The target is a phasin family protein from a Gammaproteobacteria bacterium.

Target sequence: MFETVGRLNETNAQTFEKLTSVQMEIANLLFEGSTKQLQAWGNARDYSEILAAQSSLSEEYGRKFMDCAQQTLDVVTGARDAYTSLMEQNIEKATENFKRAAPTRAA

Starting minibinder: SSNFAAAMMEKFDEAVDKAIEEIKKIAEASGGPGSQAFAAFLEKKAKQAKKFMKTFLQFFEETEEILEELEEEEKKRKRN

Modelled complex:
């Protein structure tokens, strides 16, 4: 019981660190992408050049944000898997304790 | 272009929401108050991250549309 709370706290701390890292990367990508847009807009001589740069940036940052979405999913599903595993261990321990208390009806 | 990224973002977000709902159920059933508070924190931060990424992708799409209109206008002036 207290062991489970302690392991959940460890899981929560690890999840917090991983999610914070992903969110910092998202913030970095927003800043980086905005800066590149301004540079491309300032360097272009006509709208065709701006559009080409914008399309390239859109594809690049679309991919980078999809990577961040995948990382967010990995972090959250990792936490879910850890929570599920700890719940399953608690059910196993409760089941074994019940069997010890009623050994004549073990199925 | 950015339509594919936006569509994939929605699918990832749905999967994240489902996983968070499972965490919340386990935290309510077997976790302490700290884990319940953490599950709420996860939900809030995931929604904030989604909002920022979706807004930025929408800004890219809208900007691209405006630039296409301006490029077409420029080409018309130069040809005719």
């Amino acid at each position: 019981m207290f062991e489970t709370v302690g392991r959940l706290n460890e899981t929560n701390a690890q999840t917090f660190e991983k999610l914070t890292s992903v969110q910092m990367e998202i913030a970095n990508l927003l800043f980086e992408g905005s800066t590149k847009q301004l540079q491309a807009w300032g360097n272009a001589r006509d709208y065709s050049e701006i559009l080409a740069a914008q399309s390239s940036l859109s594809e690049e940052y679309g991919r980078k944000f999809m990577d961040c979405a995948q990382q967010t999913l990995d972090v959250v599903t990792g936490a879910r898997d850890a929570y599920t595993s700890l719940m399953e261990q608690n059910i196993e321990k409760a089941t074994e304790n019940f069997k010890r208390a009623a050994p004549t009806r073990a199925a | 272009s950015s339509n594919f990224a936006a569509a994939m973002m929605e699918k990832f977000d749905e999967a994240v929401d489902k996983a968070i709902e499972e965490i919340k159920k386990i935290a309510e059933a077997s976790g302490g108050p700290g884990s319940q508070a953490f599950a709420a924190f996860l939900e809030k931060k995931a929604k904030q991250a989604k909002k920022f990424m979706k807004t930025f992708l929408q800004f890219f799409e809208e900007t691209e549309e405006i630039l296409e209109e301006l490029e077409e206008e420029e080409k018309k002036r130069k040809r005719n």

Every structure and outcome here is a computational prediction, unchecked by experiment.

The first variant is E74S. Binder E74, late in helix 2, rests against target Y47 and near the like-charged D46. Is its predicted binding stronger or weaker than the starting design's?

Result: Much weaker. The variant cannot be placed reliably on the target. Serine may be too short to cover Y47, though that hardly explains so large a loss. The starting design remains the best design so far, on which each variant is built and judged.

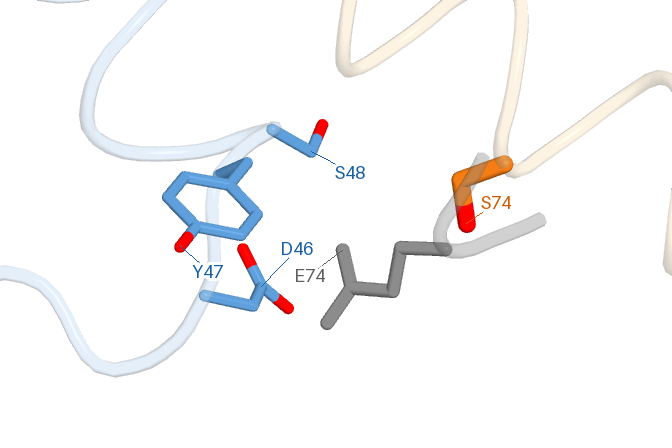
E74S laid onto the starting pose near target D46, Y47 and S48, with the old side chain gray, the new one orange and target residues blue. Dashes in these pictures mark polar contacts in a single prediction; the text counts only contacts that most of the models share.

In E22Y/L57A, binder E22 in helix 1 starts out salt-bridged to target R80, while binder L57 in helix 2 grazes target G62 and F65. What's the predicted binding verdict?

Result: Unfavorable: far weaker binding, again with no trustworthy pose. Tyrosine cannot supply the negative charge that pairs with R80, a plausible cause, but L57A may share the blame. Both are dropped.

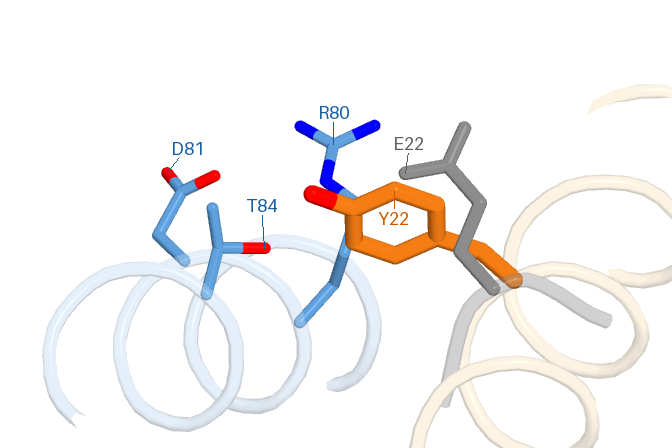
E22Y laid onto the starting pose near target R80, D81 and T84.

Binder K50, midway along helix 2, has no lasting contact with the target. Would K50F be a predicted gain or loss?

Result: A gain. The ring settles against target A69 and T72, whose small side chains probably offer a surface better suited to a hydrophobic group than to a charge. K50F is carried forward.

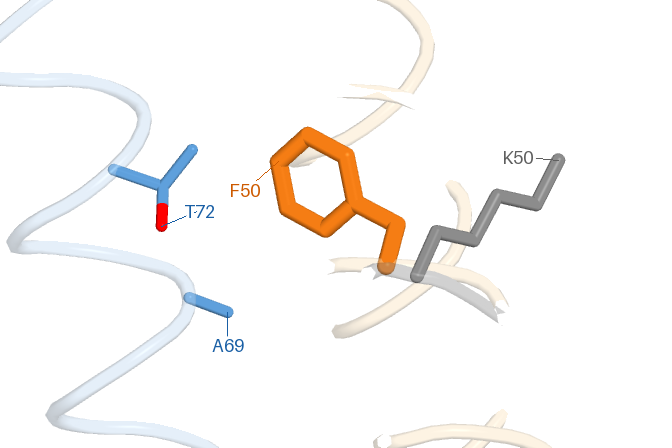
K50F with target A69 and T72.

Binder S30 lies against target Y83, and binder F60 against target L57 and S58. Is S30M/F60Y predicted to strengthen or weaken binding?

Result: Neither; predicted binding stays about the same. Methionine also reaches target M87, while tyrosine adds target Q37 and a hydrogen bond to the backbone of G33. Extra contacts evidently need not help, and neither mutation is kept.

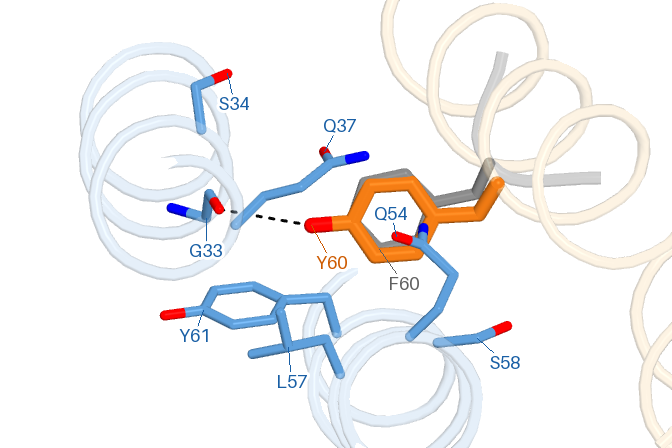
F60Y with target G33, Q37, L57 and S58.

F12I/S35Q/E74H changes binder residues that touch target A69, Y83 and Y47, respectively. Pick the word for its predicted binding: stronger or weaker?

Result: Weaker, so it is discarded. Glutamine hydrogen-bonds to target N12 and Y83, and histidine stays on Y47. However, isoleucine hardly reaches A69, and binder E71 loses its hydrogen bond to target S48. These losses may outweigh the new bonds.

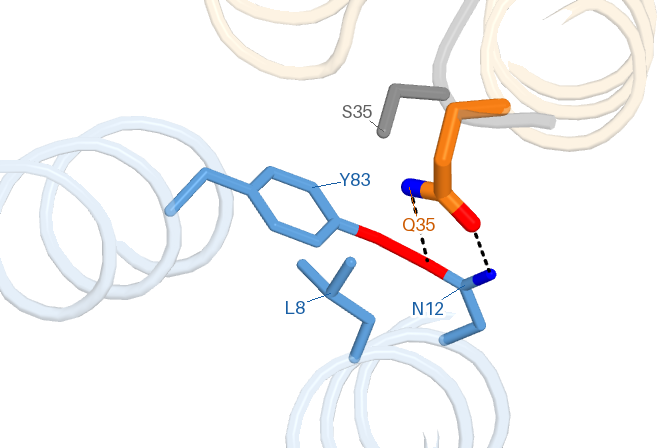
S35Q with target L8, N12 and Y83.

E22Q/E74K replaces two binder glutamates, one paired with target R80 and the other resting on target Y47. What's the verdict on predicted binding?

Result: Unfavorable: weaker binding. Glutamine lies along target V76, T77 and R80 without a salt bridge, and lysine finds no regular partner, despite the acidic target D46 nearby. Either loss could be responsible, and both glutamates stay.

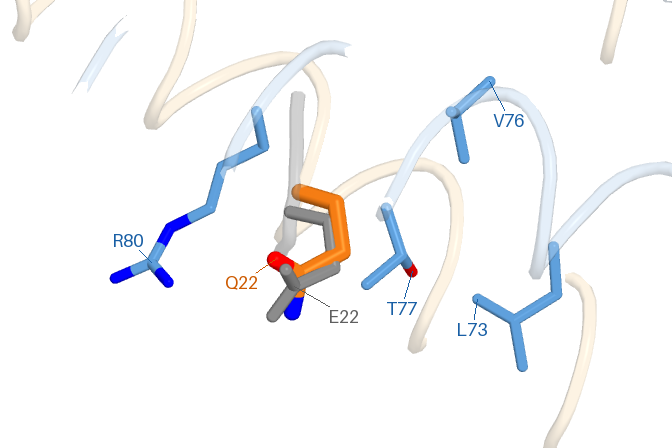
E22Q with target V76, T77 and R80.

Binder A49, in helix 2, only brushes target Q23 and I26. Would A49V be a gain or a loss for modelled binding?

Result: Neither one. Valine packs against Q23, but binder K45 loses a backbone hydrogen bond with that same residue. The changes may cancel, and alanine stays.

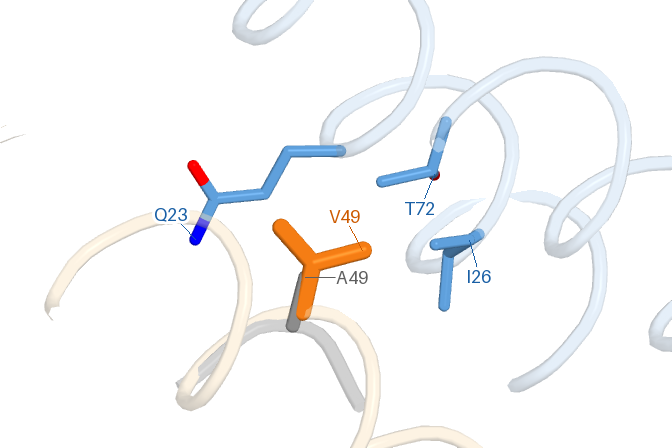
A49V with target Q23, I26 and T72.

Binder S35 touches target Y83, binder K45 has the backbone hydrogen bond with target Q23, and binder M53 nestles among target I26, F65, C68 and A69. Is S35R/K45G/M53L predicted to strengthen or weaken binding?

Result: Predicted to weaken it greatly, leaving no credible pose. Glycine may loosen helix 2, and branched leucine may fit poorly where flexible methionine did, but the causes cannot be separated. None is retained.

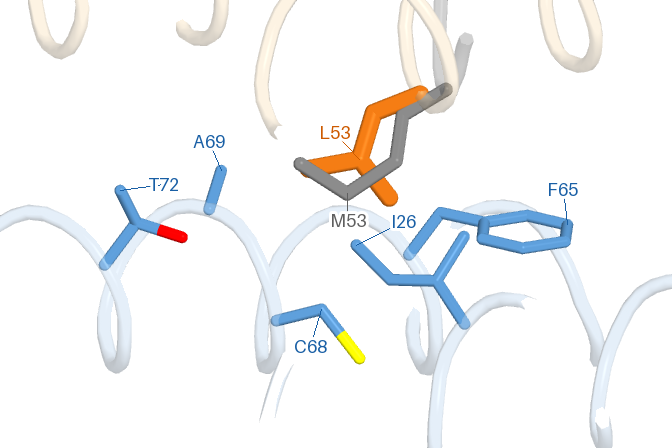
M53L with target I26, F65, C68 and A69.

E22L changes only the binder glutamate that pairs with target R80. Is predicted binding stronger or weaker?

Result: Weaker. Like glutamine before it, leucine lies against target V76, T77 and R80 but cannot form the salt bridge. This single mutation suggests that an opposite charge is worth more beside R80 than added packing. E22 stays.

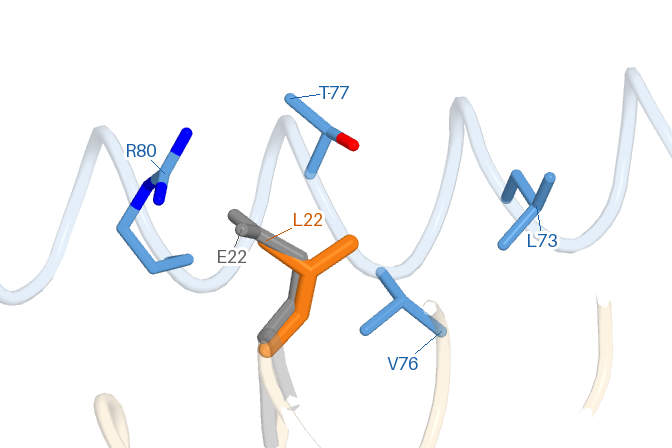
E22L with target V76, T77 and R80.

In F4K/F12L/L67F, binder F4 starts against target E59, binder F12 against target A69, and binder L67 against target I50, L51 and Q54. What's the predicted binding verdict?

Result: Indifferent: no real change. Lysine forms a salt bridge with E59, leucine shifts to target M66, and the new ring reaches target W41 and Y47. Lost hydrogen bonds from binder E64 and E71 to target S55 and S48 may offset these additions. The variant is set aside.

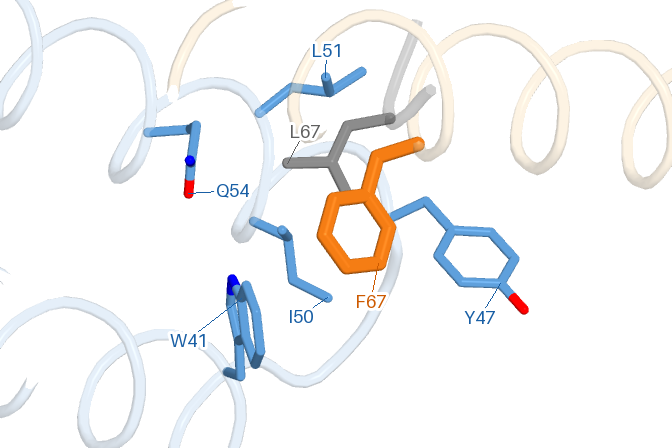
L67F with target W41, Y47, I50 and L51.

In helix 2, binder F41 rests on target F16, and binder A46 just reaches target T72. Would F41Y/A46V be a predicted gain or loss?

Result: A gain. Tyrosine preserves the F16 contact, and valine now packs against T72. Filling that small gap is a plausible reason, although neither mutation is tried alone. Both join K50F in the best design so far.

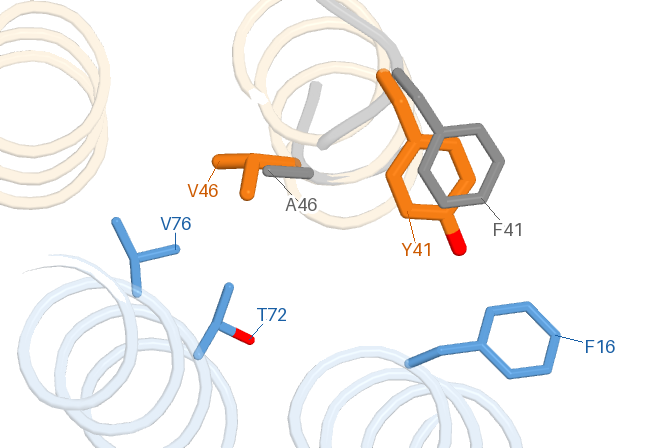
F41Y/A46V with target F16, T72 and V76.

Binder L42 skims target T15 and L19, binder F50 covers target A69 and T72, and binder L67 meets target I50, L51 and Q54. Is L42E/F50V/L67F predicted to strengthen or weaken binding?

Result: Predicted to weaken it sharply, so it is dropped. Glutamate hydrogen-bonds to target Y83 and F67 again reaches target W41 and Y47, but valine loses hold of the target. Given the earlier gain from K50F, removing that ring is a likely cause. A charge at position 42 could also be costly.

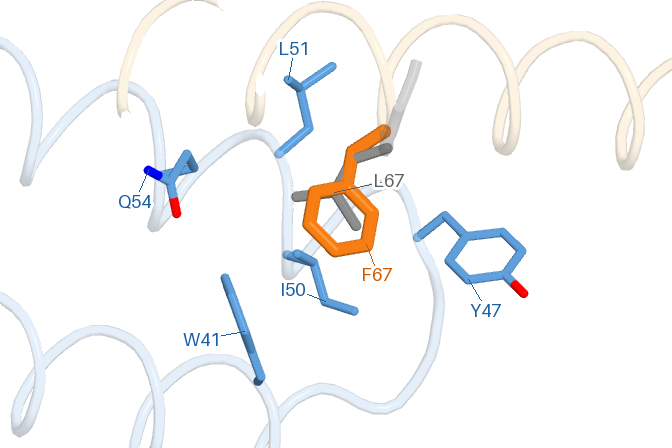
L67F with target W41, Y47, I50 and L51.

A29V/L67W/L70F enlarges three binder residues: A29 on target Y83, L67 on target I50, L51 and Q54, and L70 on target Y47. Pick the word for its predicted binding: stronger or weaker?

Result: Neither; about equal. Valine adds target M87, tryptophan trades L51 and Q54 for target W41 and Y47, and phenylalanine stays on Y47. More bulk at these outer positions seems to buy nothing, and none is adopted.

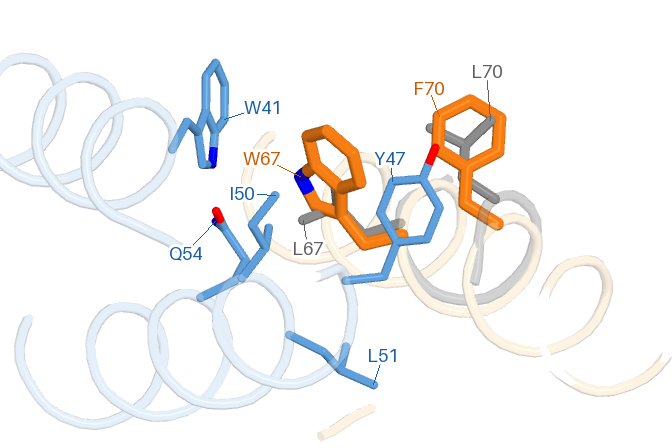
L67W/L70F with target W41, Y47 and I50.

Binder S35, at the start of helix 2, sits against target Y83. What's the predicted binding verdict on S35A?

Result: Indifferent: no real change. Alanine has only a faint contact with Y83, suggesting that the serine hydroxyl contributes little. The best design so far keeps its serine.

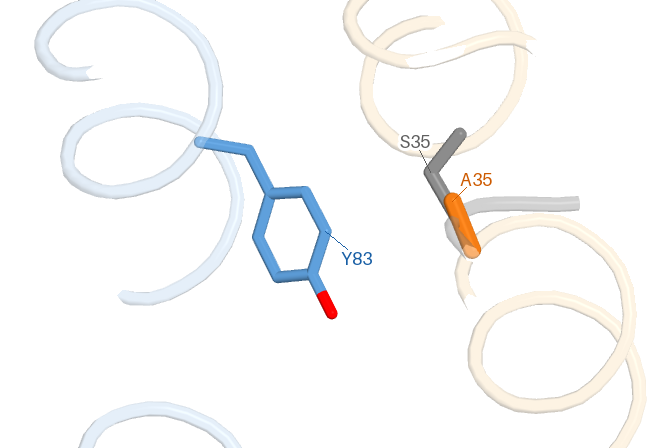
S35A with target Y83.

Binder A19, within helix 1, lightly touches target L73 and V76. Would A19G be a gain or a loss for predicted binding?

Result: A loss. Glycine has the same faint contacts, so they do not explain it. Its flexibility may make the helix less stable, and the mutation is dropped.

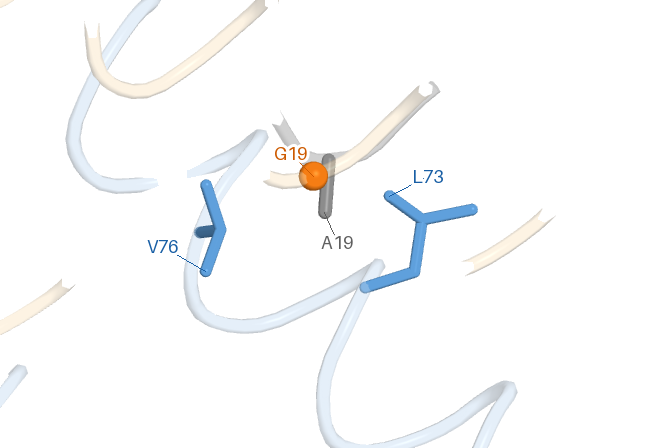
A19G with target L73 and V76.

A19I/K45N/M53T changes that same alanine, along with binder K45, which meets target L19 and Q23, and binder M53, which meets target I26, F65 and A69. Is it predicted to strengthen or weaken binding?

Result: Predicted to weaken it. Isoleucine gains packing on target A69, T72 and L73, but asparagine scarcely reaches Q23 and threonine keeps only F65. The long side chains at 45 and 53 probably help span the interface, though these mutations are not separated. None is kept.

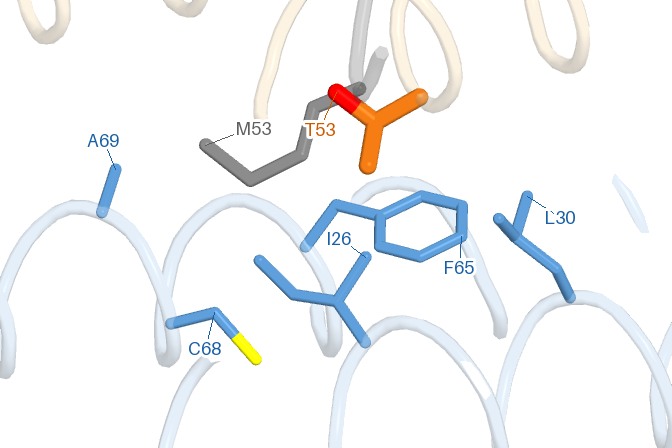
M53T with target I26, F65 and A69.

Binder A15 grazes target L73, and binder E74 rests on target Y47. Does A15F/E74I give stronger or weaker predicted binding?

Result: Neither; about equal. Phenylalanine spreads over target M66, A69, Q70 and L73, while isoleucine maintains the Y47 contact. Position 74 may not need a charge as long as it covers Y47, although the new ring could be masking a cost. Neither mutation is carried forward.

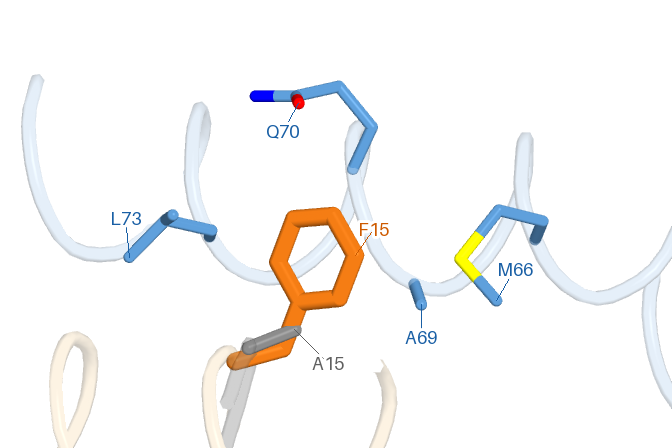
A15F with target M66, A69, Q70 and L73.

In F50R/L57W, binder F50 starts on target A69 and T72, and binder L57 on target G62. What's the verdict on predicted binding?

Result: Unfavorable: far weaker binding, and the variant is discarded. Tryptophan adds target S58, but arginine makes no stable contact, and binder V46 loses T72. Lysine, valine and arginine at position 50 have all failed to engage the target, which points to the missing ring, though tryptophan may contribute.

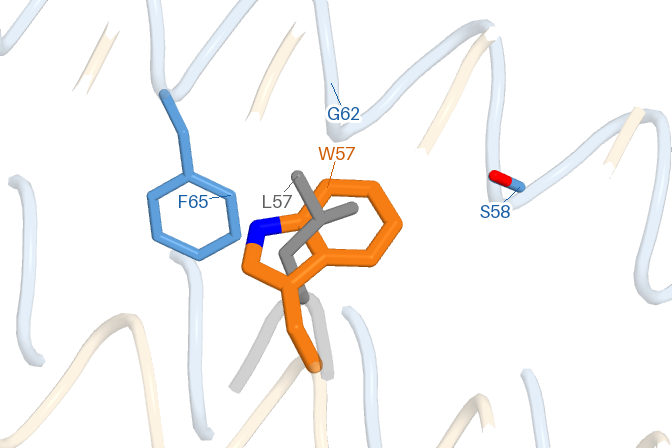
L57W with target S58, G62 and F65.

Binder A5, early in helix 1, has no regular target contact, binder A19 brushes target L73 and V76, and binder L67 packs against target I50, L51 and Q54. Would A5Y/A19E/L67A be a predicted gain or loss?

Result: A large gain, and all three are kept. Tyrosine lies across target E59, G62, R63 and M66 and hydrogen-bonds to E59. Glutamate packs on V76 and forms a salt bridge with target R80, while the small alanine touches target W41 and L51. The new ring and charge pairing are plausible reasons, but no mutation can be credited alone.

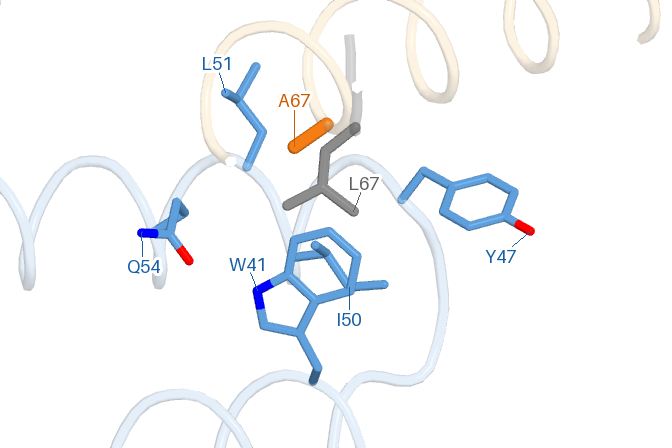
L67A with target W41, I50, L51 and Q54.

This is the best design overall, carrying A5Y/A19E/F41Y/A46V/K50F/L67A. It has a confidently modelled interface and is predicted to bind far better than the starting design.

Final sequence: SSNFYAAMMEKFDEAVDKEIEEIKKIAEASGGPGSQAFAAYLEKKVKQAFKFMKTFLQFFEETEEIAEELEEEEKKRKRN

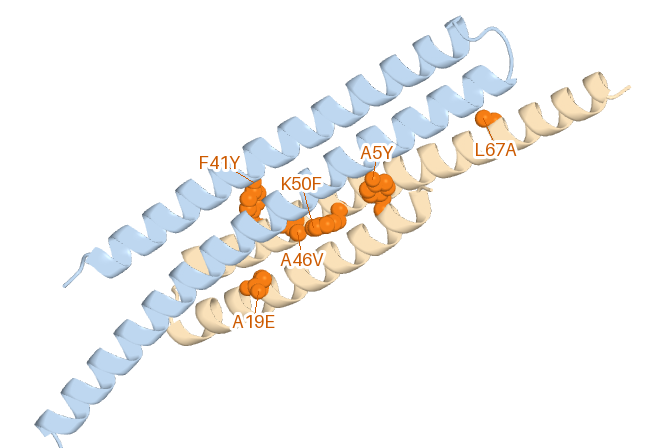
The whole final complex, with the target pale blue, the binder pale orange and side chains that differ from the start as orange spheres.

The predictions favor a binder that lays two helices along this target's largely nonpolar helical surfaces. In helix 1, binder M9, F12, V16, I23 and I26 cover the target from F65 to M87. In helix 2, binder F56 and F60 cover the area around target L30, G33 and Y61.

The best-supported preferences are phenylalanine at binder position 50, against target A69 and T72, and an acidic side chain beside target R80. Binder E22 supplies that salt bridge at first, and E19 does in the final design. With less certainty, because they change only in groups, the predictions favor tyrosine at 5 near target E59, an aromatic ring at 41 on target F16, valine at 46 on target T72, and the long side chains of K45 and M53. Position 74 appears to need enough side chain to rest on target Y47, whereas alanine suffices at 35 and 67.

The predictions argue against glycine within the helices, small or charged residues at 50, serine at 74, and giving up the charge pairing with R80. Added bulk around 29, 30, 67 and 70 brings no predicted benefit in the combinations tried, even where it makes new contacts.